Q: A phenylalanine on one helix of the target, flanked by methionines and a tyrosine, offers a greasy patch to a binder. The target is a bacterial MarR family transcriptional regulator.

Target sequence: MGDRYEELKEVLSANEALAIICYNKYHHKGLINCTRVSEMIKVPINKVKDTCVKLEEMKVLKIHRTGYDMEVEMLDQDDTHTRHIIDEVIWDNKQEYGKIYKKLITAELVDFMNYMK

Starting minibinder: SKEEIKELIEKIKKKNPELGNLFERVLNKEHISEKEKERLKELMIDMANSPDEESLELLHKFLSAFLAFQ

Backbone model:
């Protein structure tokens, strides 16, 4: 669990990584658009993409590129170490994770009210 | 799926019958007045601000499933 555990925990604690985790947990579709993440949590798109590259190298997600868009798919976390680290990161960052979750719900609420127009 | 959405509405009715009934009318494409739309928004905001984690999860699951179904 030495340096690799701490490195993964640090990368996953970034707000853009927390947002991807949140989307994956509560969204029915597998692909997560990085531009959407950048806009929702107001993190520069290049930082989101850089974090996704690191997470792909760590086998947390798979990157799909379509033109200029980057979409990501969280891999099944059958590895008990990775799953445990994700759970720990959510717990350790529960206040920020909660703010991100509310941003996700607020965006859905706005979309729903626009449908109602 | 429409069946998944109906199940979520029933669970929401247990938490907030007024909200669940309005969601059901929306799903059934019934007329919703402007006052009812304002009430619907108010009820959703109340549920989104609930300290109850289950309520937050139900609201999210419904909105996500409904918007995907449309």
């Amino acid at each position: 669990m030495g340096d690799r555990y701490e490195e993964l925990k640090e990368v996953l604690s970034a707000n853009e990584a927390l947002a991807i985790i949140c989307y994956n947990k509560y969204h029915h579709k597998g692909l997560i658009n990085c531009t959407r993440v950048s806009e929702m949590i107001k993190v520069p798109i290049n930082k989101v993409k850089d974090t996704c590259v690191k997470l792909e190298e760590m086998k947390v997600l798979k990157i799909h590129r379509t033109g200029y868009d980057m979409e990501v798919e969280m891999l099944d976390q059958d590895d008990t170490h990775t799953r445990h680290i994700i759970d720990e990161v959510i717990w350790d960052n529960k206040q920020e994770y909660g703010k991100i979750y509310k941003k996700l719900i607020t965006a859905e609420l706005v979309d729903f009210m626009n449908y109602m127009k | 799926s429409k069946e998944e959405i109906k199940e979520l509405i029933e669970k929401i009715k247990k938490k907030n019958p007024e909200l669940g009934n309005l969601f059901e009318r929306v799903l059934n494409k019934e007329h919703i007045s402007e006052k009812e739309k304002e009430r619907l928004k108010e009820l959703m905001i109340d549920m989104a601000n609930s300290p109850d984690e289950e309520s937050l999860e139900l609201l999210h699951k419904f909105l996500s499933a409904f918007l995907a179904f449309q």

How do they meet?

A: The binder's third and fourth helices lie against that residue, target Phe112, and its neighbors from Tyr101 to Met116, also reaching target Tyr26. All structures and binding effects here come from prediction, not laboratory measurement. Each design makes replacements in the incumbent, the best binder so far.

Q: Is Ala48Gly/Leu56Phe/Leu63Gln/Gln70Gly a predicted gain, loss or neutral change?

A: A large loss, with no reliable placement on the target. Binder Leu63 normally rests against target Glu108, Leu109 and Phe112, where polar glutamine may fit poorly. Glycine also removes the side chain that hydrogen bonds to target Tyr115.

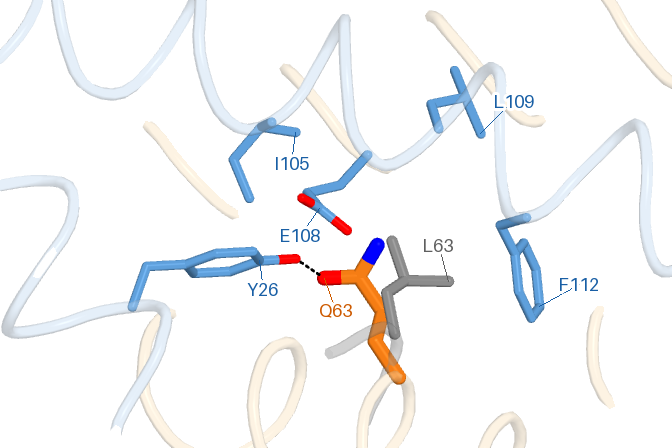
Leu63Gln near target Glu108, Leu109 and Phe112, with the old side chain gray, the new one orange and target residues blue. In every panel, a dashed line is a polar contact in that particular model; the text counts only contacts that most of the models share.

Q: Would swapping the incumbent for Met44Phe/Leu56Met improve predicted binding?

A: No, a major setback, leaving the binding mode uncertain. Binder Met44, on helix three, nestles among target Leu109, Phe112 and Met113. A rigid ring may not fit there, though the other replacement could contribute.

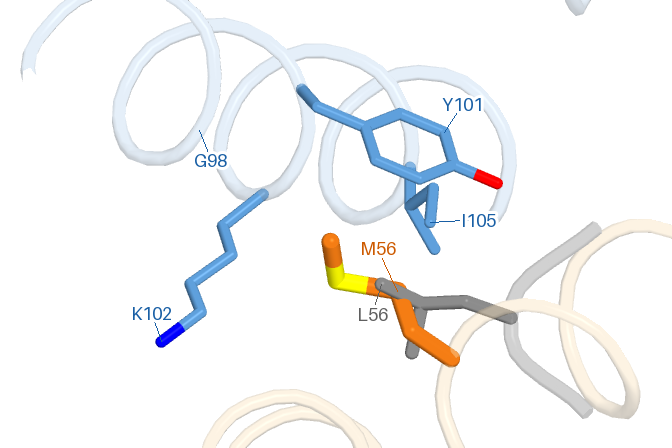
Leu56Met beside target Tyr101, Lys102 and Ile105.

Q: Does Ala48Ile/Glu57Asp raise, lower or preserve modelled binding?

A: It raises it, and becomes the incumbent. On helix three, isoleucine presses against target Ile105, which alanine only grazed. On helix four, the shorter aspartate trades contact with target Tyr26 for a hydrogen bond to Tyr101. Either could help.

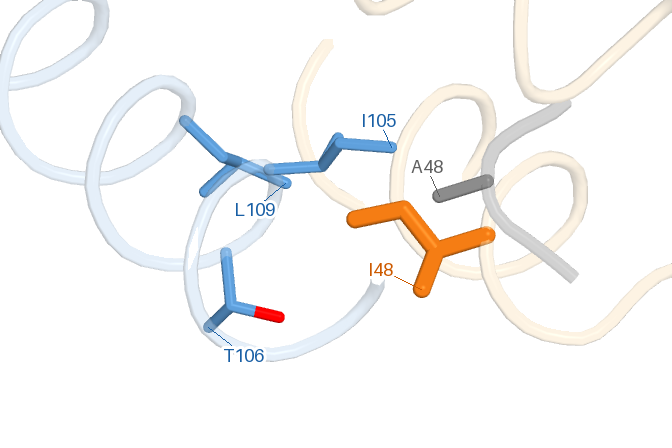
Ala48Ile beside target Ile105, Thr106 and Leu109.

Q: Leu40Phe/Ile45Val/Asp57Glu/Gln70Phe would impair recognition. True?

A: True, as predicted. Phe40 fits more closely against target Phe112 and Met116, but binder Val26 and Ile32 lose Met116. The hydrogen bonds to target Tyr101 and Tyr115 also disappear, perhaps outweighing the new packing.

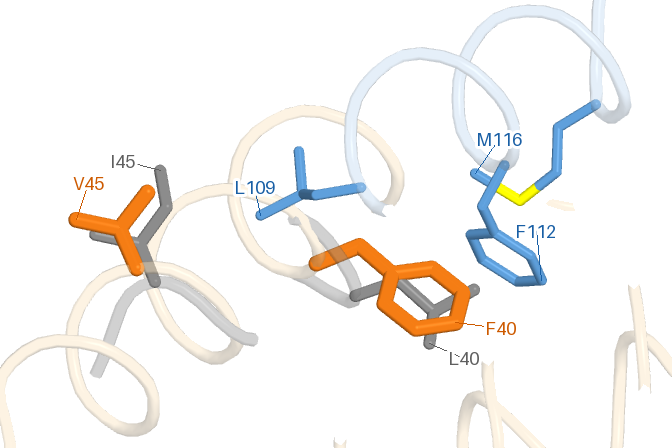
Leu40Phe and Ile45Val near target Leu109, Phe112 and Met116.

Q: What happens to binding with Lys37Ile/Leu40Phe/Asp57Thr/Leu59Trp?

A: It probably deteriorates sharply, and no dependable complex emerges. Isoleucine cannot reproduce the hydrogen bond from binder Lys37 to the target's Met116 backbone, and tryptophan may crowd the spot where Leu59 meets target Ile105.

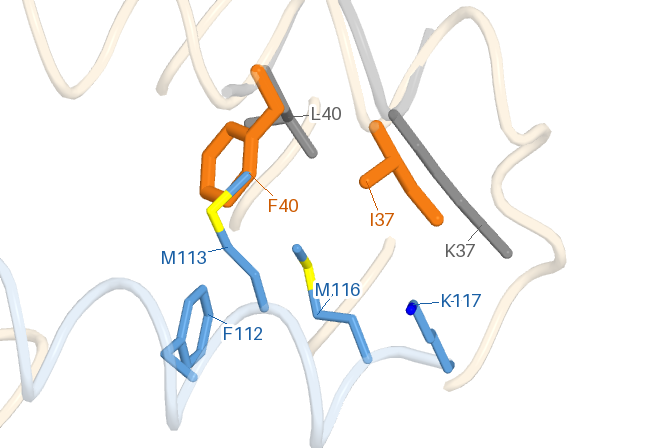
Leu40Phe and Lys37Ile near target Phe112, Met113 and Met116.

Q: How would you label Ile32Arg/Phe66Ile?

A: A large predicted loss, without a settled pose. The binder's loop residue Ile32 covers target Met116, while Phe66 lies against target Phe112 and Tyr115. Adding charge and removing a ring plausibly spoil this hydrophobic cluster.

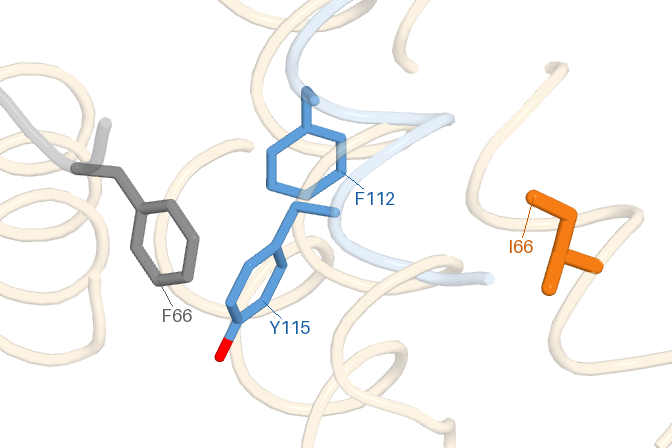
Phe66Ile, laid onto the incumbent's pose, near target Phe112 and Tyr115.

Q: Would Ser64Asp/Leu67Trp improve on the incumbent?

A: No, a predicted setback. Tryptophan adds contact with target Tyr115, but aspartate puts a negative charge beside target Glu108, and binder His60 loses its hydrogen bond to that glutamate. Repulsion is a plausible contributor.

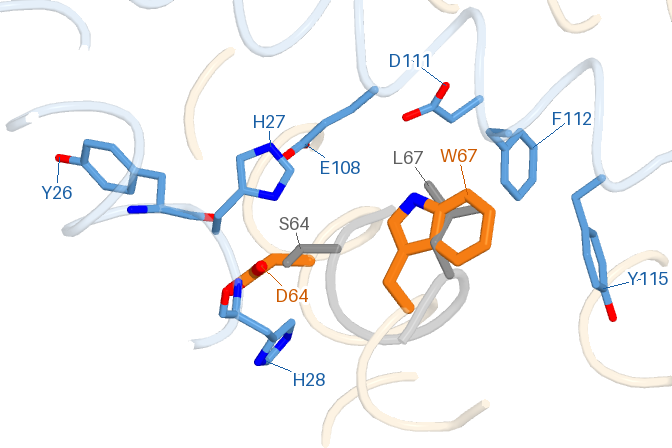
Leu67Trp and Ser64Asp near target Glu108, Asp111 and Tyr115.

Q: Which way does Ile12Val/Asp57Ile move binding?

A: It lowers it greatly in the prediction, with no trustworthy placement. Isoleucine cannot keep the aspartate's hydrogen bond to target Tyr101. Binder Ile12, on helix one, has no stable target contact, so any effect there is probably indirect.

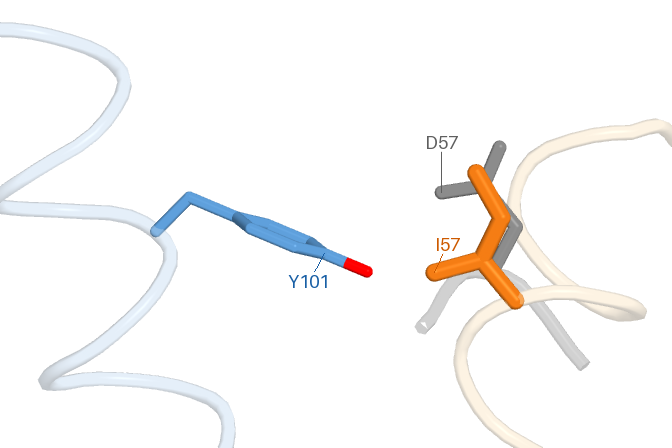
Asp57Ile beside target Tyr101.

Q: Is it true that Asp57Pro/Phe62Tyr/Leu63Tyr/Ala68Gly would impair recognition?

A: Yes, severely, in a prediction that leaves the pose unresolved. Both tyrosines add hydroxyls where binder side chains meet target Phe112, while proline and glycine may destabilize helix four.

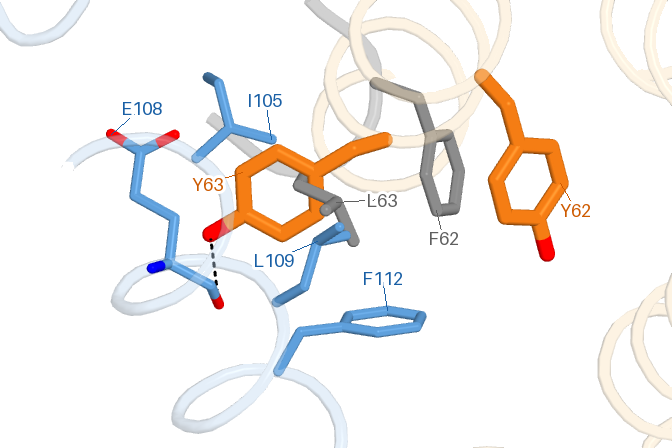
Leu63Tyr and Phe62Tyr near target Glu108, Leu109 and Phe112.

Q: What becomes of binding with Ser64His/Leu67Arg?

A: It probably weakens. Histidine reaches target His27, and arginine forms a salt bridge with Asp111, which leucine simply leaned on. These favorable-looking contacts do not explain the decline.

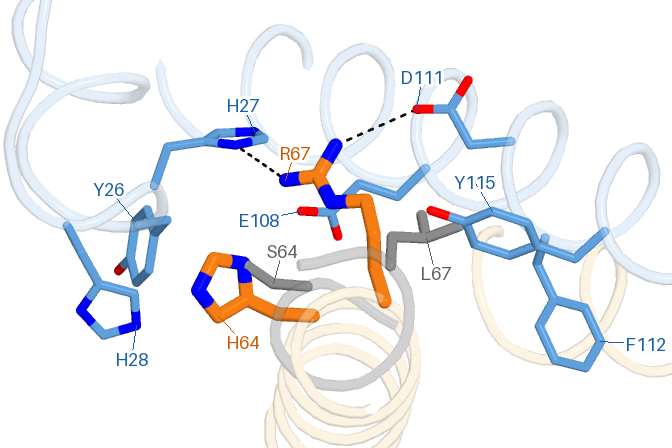
Leu67Arg and Ser64His near target His27, Glu108 and Asp111.

Q: Gain, loss or neutral for Ile32Gln/Leu56Phe/Leu63Ala/Phe66Tyr?

A: A heavy predicted loss, with no convincing complex. Alanine would leave a gap against target Leu109 and Phe112, and glutamine brings polarity to target Met116. The blame cannot be assigned to one replacement.

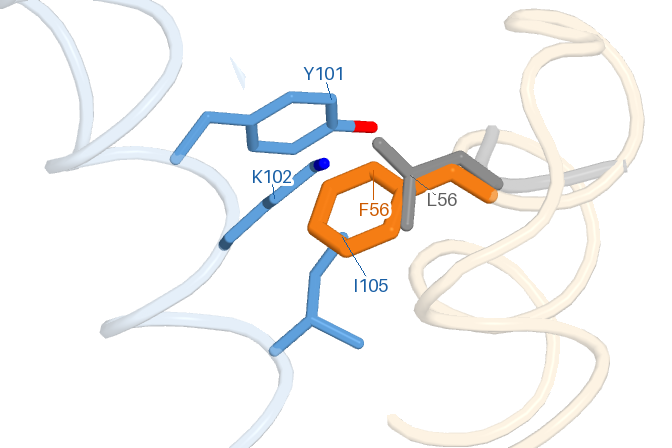
Leu56Phe, laid onto the incumbent's pose, near target Tyr101, Lys102 and Ile105.

Q: Would switching to Leu40Ile/Lys41Tyr/Leu56Lys/Asp57Ile be an improvement?

A: No, a step back in predicted binding. Tyr41 adds contact with target Leu109, but Lys56 only brushes target Tyr101 and Ile105, where leucine sat snugly. Ile57 touches target Tyr101 without the hydrogen bond.

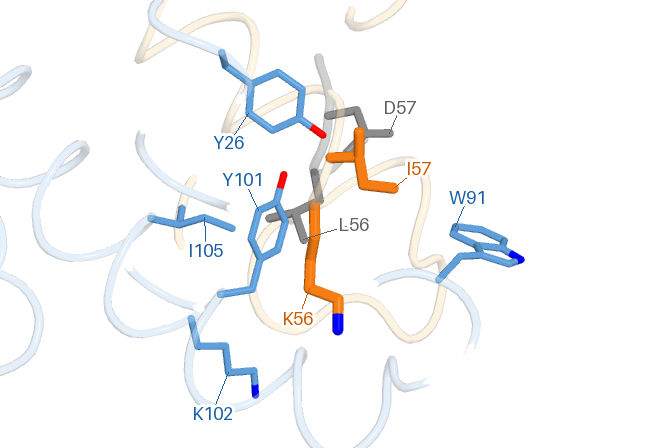
Leu56Lys and Asp57Ile near target Tyr101, Lys102 and Ile105.

Q: Does Leu40Phe/Leu56His raise, lower or preserve binding?

A: It lowers it in the model. Phe40 again settles against target Phe112, but binder Phe62 loses that partner, so the larger ring may merely displace other packing. Histidine keeps target Tyr101 and Ile105 but lets go of Lys102.

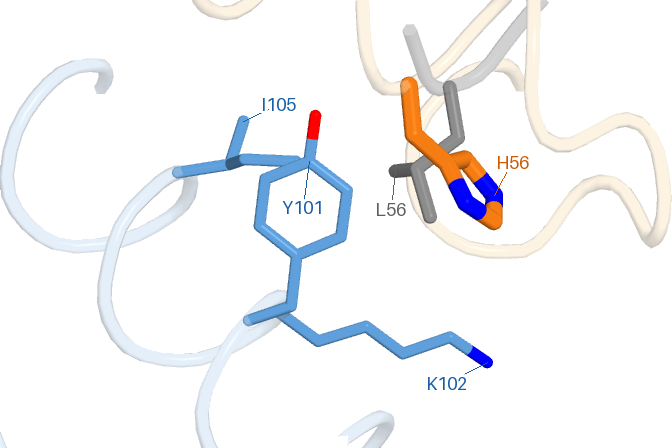
Leu56His beside target Tyr101, Lys102 and Ile105.

Q: Val26Ala/Leu59Ala would impair recognition. True?

A: True, and the predicted damage is large. Binder Ala26, on helix two, still reaches target Phe112 and Met116, but Ala59 loses target Ile105. Binder Met44 also slips off target Phe112 and Met113, suggesting that the trimmed side chains supported their neighbors.

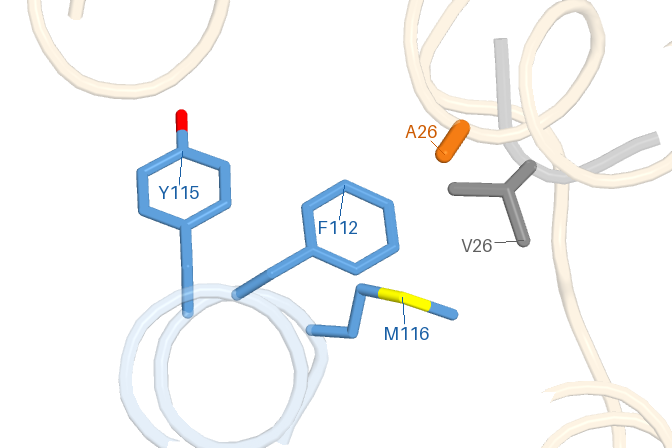
Val26Ala near target Phe112, Tyr115 and Met116.

Q: What happens with Leu56Tyr/Ser64Thr/Leu67Phe/Ala68Gly?

A: Binding probably stays level, and the incumbent remains. Tyr56 keeps leucine's partners, target Tyr101, Lys102 and Ile105. Phe67 adds target Phe112 and Tyr115, while binder Leu63 loses Leu109, so the changes may cancel.

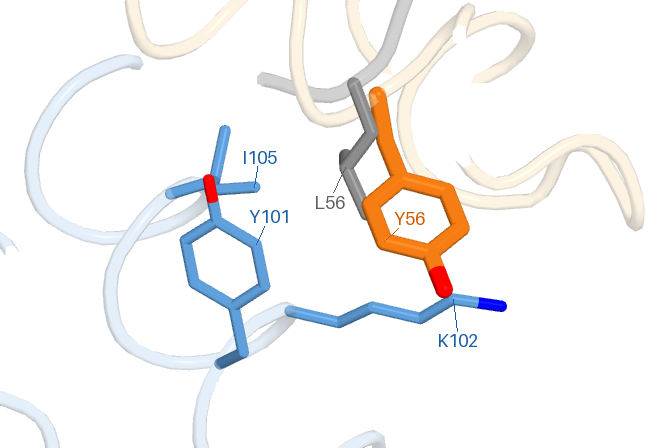
Leu56Tyr beside target Tyr101, Lys102 and Ile105.

Q: Which label suits Lys41Phe/Leu56Glu/Asp57Trp/Phe66Tyr?

A: A large predicted loss, lacking a credible pose. Charged glutamate replaces a leucine lying on target Ile105, and bulky tryptophan replaces the aspartate bonded to Tyr101. Tyr66 also adds a hydroxyl near target Phe112.

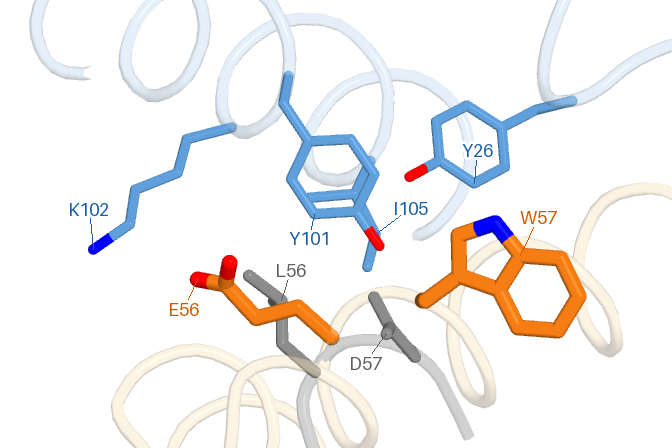
Leu56Glu and Asp57Trp near target Tyr101, Lys102 and Ile105.

Q: Would Lys37Gln/Leu63Phe/Leu67Asn/Gln70Glu make a better binder?

A: No, a predicted setback. Phe63 keeps leucine's contacts and adds target Ile105, but Asn67 drifts from target Asp111. The hydrogen bonds to target Tyr115 and the Met116 backbone vanish, probably loosening that end of the interface.

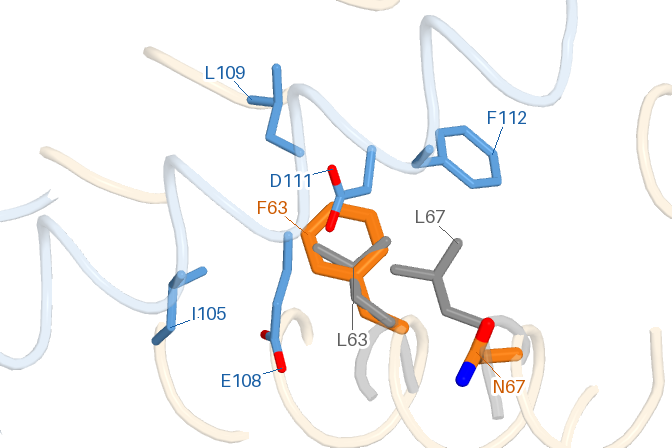
Leu63Phe and Leu67Asn near target Ile105, Asp111 and Phe112.

Q: Does Glu53Gln/Leu56Lys/His60Tyr/Lys61Val raise, lower or preserve binding?

A: It raises predicted binding, making this the incumbent. Tyr60 gives up histidine's hydrogen bonds but spreads across target Tyr26, His27, Tyr101, Leu104, Ile105 and Glu108. Val61 newly touches target Tyr26, while Gln53 and the Lys56 backbone hydrogen bond to target Tyr101. Binder Asn49 also bonds to target Lys102. The broader ring may suit this aromatic corner, but no replacement is isolated, and Leu56Lys appeared earlier in a weaker design.

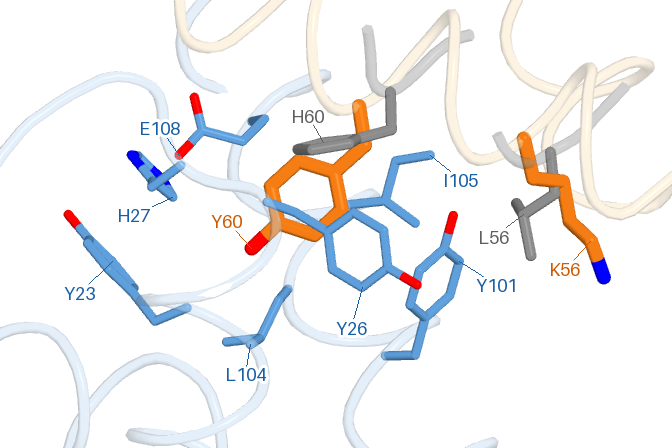
His60Tyr and Leu56Lys near target Tyr26, His27, Tyr101 and Ile105.

Q: Met44Arg/Asn49Thr/Leu67Asn/Gln70Ala would impair recognition. True?

A: True, greatly, according to a prediction with no firm pose. Arginine would bring charge among target Leu109, Phe112 and Met113. The side chains bonded to target Lys102 and Tyr115 are replaced too.

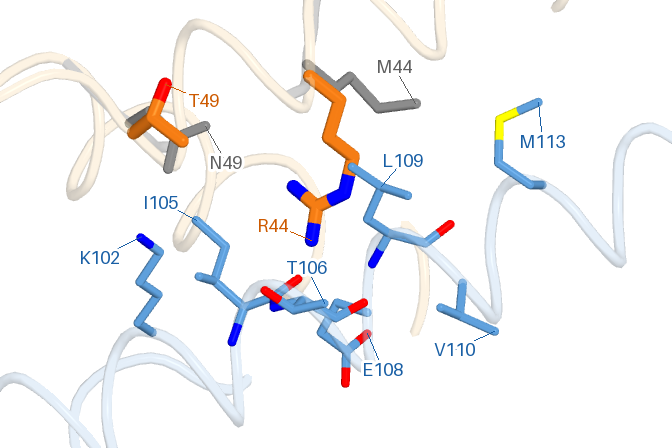
Met44Arg and Asn49Thr, laid onto the incumbent's pose, near target Lys102, Leu109 and Met113.

Q: Which design is best overall?

A: The one carrying Ala48Ile/Glu53Gln/Leu56Lys/Glu57Asp/His60Tyr/Lys61Val. It is predicted to bind far better than the start, with a confidently modelled interface.

Final sequence: SKEEIKELIEKIKKKNPELGNLFERVLNKEHISEKEKERLKELMIDMINSPDQESKDLLYVFLSAFLAFQ

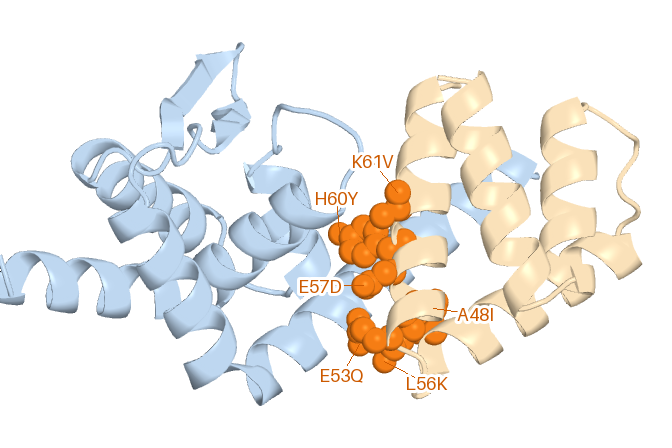
The final complex, target pale blue and binder pale orange, with side chains that differ from the start as orange spheres.

Q: What does this target want from a binder?

A: The predictions favor well-fitted hydrophobic side chains around target Leu109, Phe112 and Met116, supplied by binder Val26, Ile32, Met44, Leu63 and Phe66, with Ile48 and Leu59 covering target Ile105. Near target Tyr26 and Tyr101, they favor a broad aromatic at binder position 60, valine at 61, and hydrogen bonding from Gln53 and Asp57. Binder Lys37 and Gln70 supply hydrogen bonds at the other end.

Since replacements came in groups, the cautions are inferences. Avoid shrinking the hydrophobic cluster or making it polar, adding bulky rings at binder positions 40, 44 or 59, replacing Asp57, or placing an acid beside target Glu108.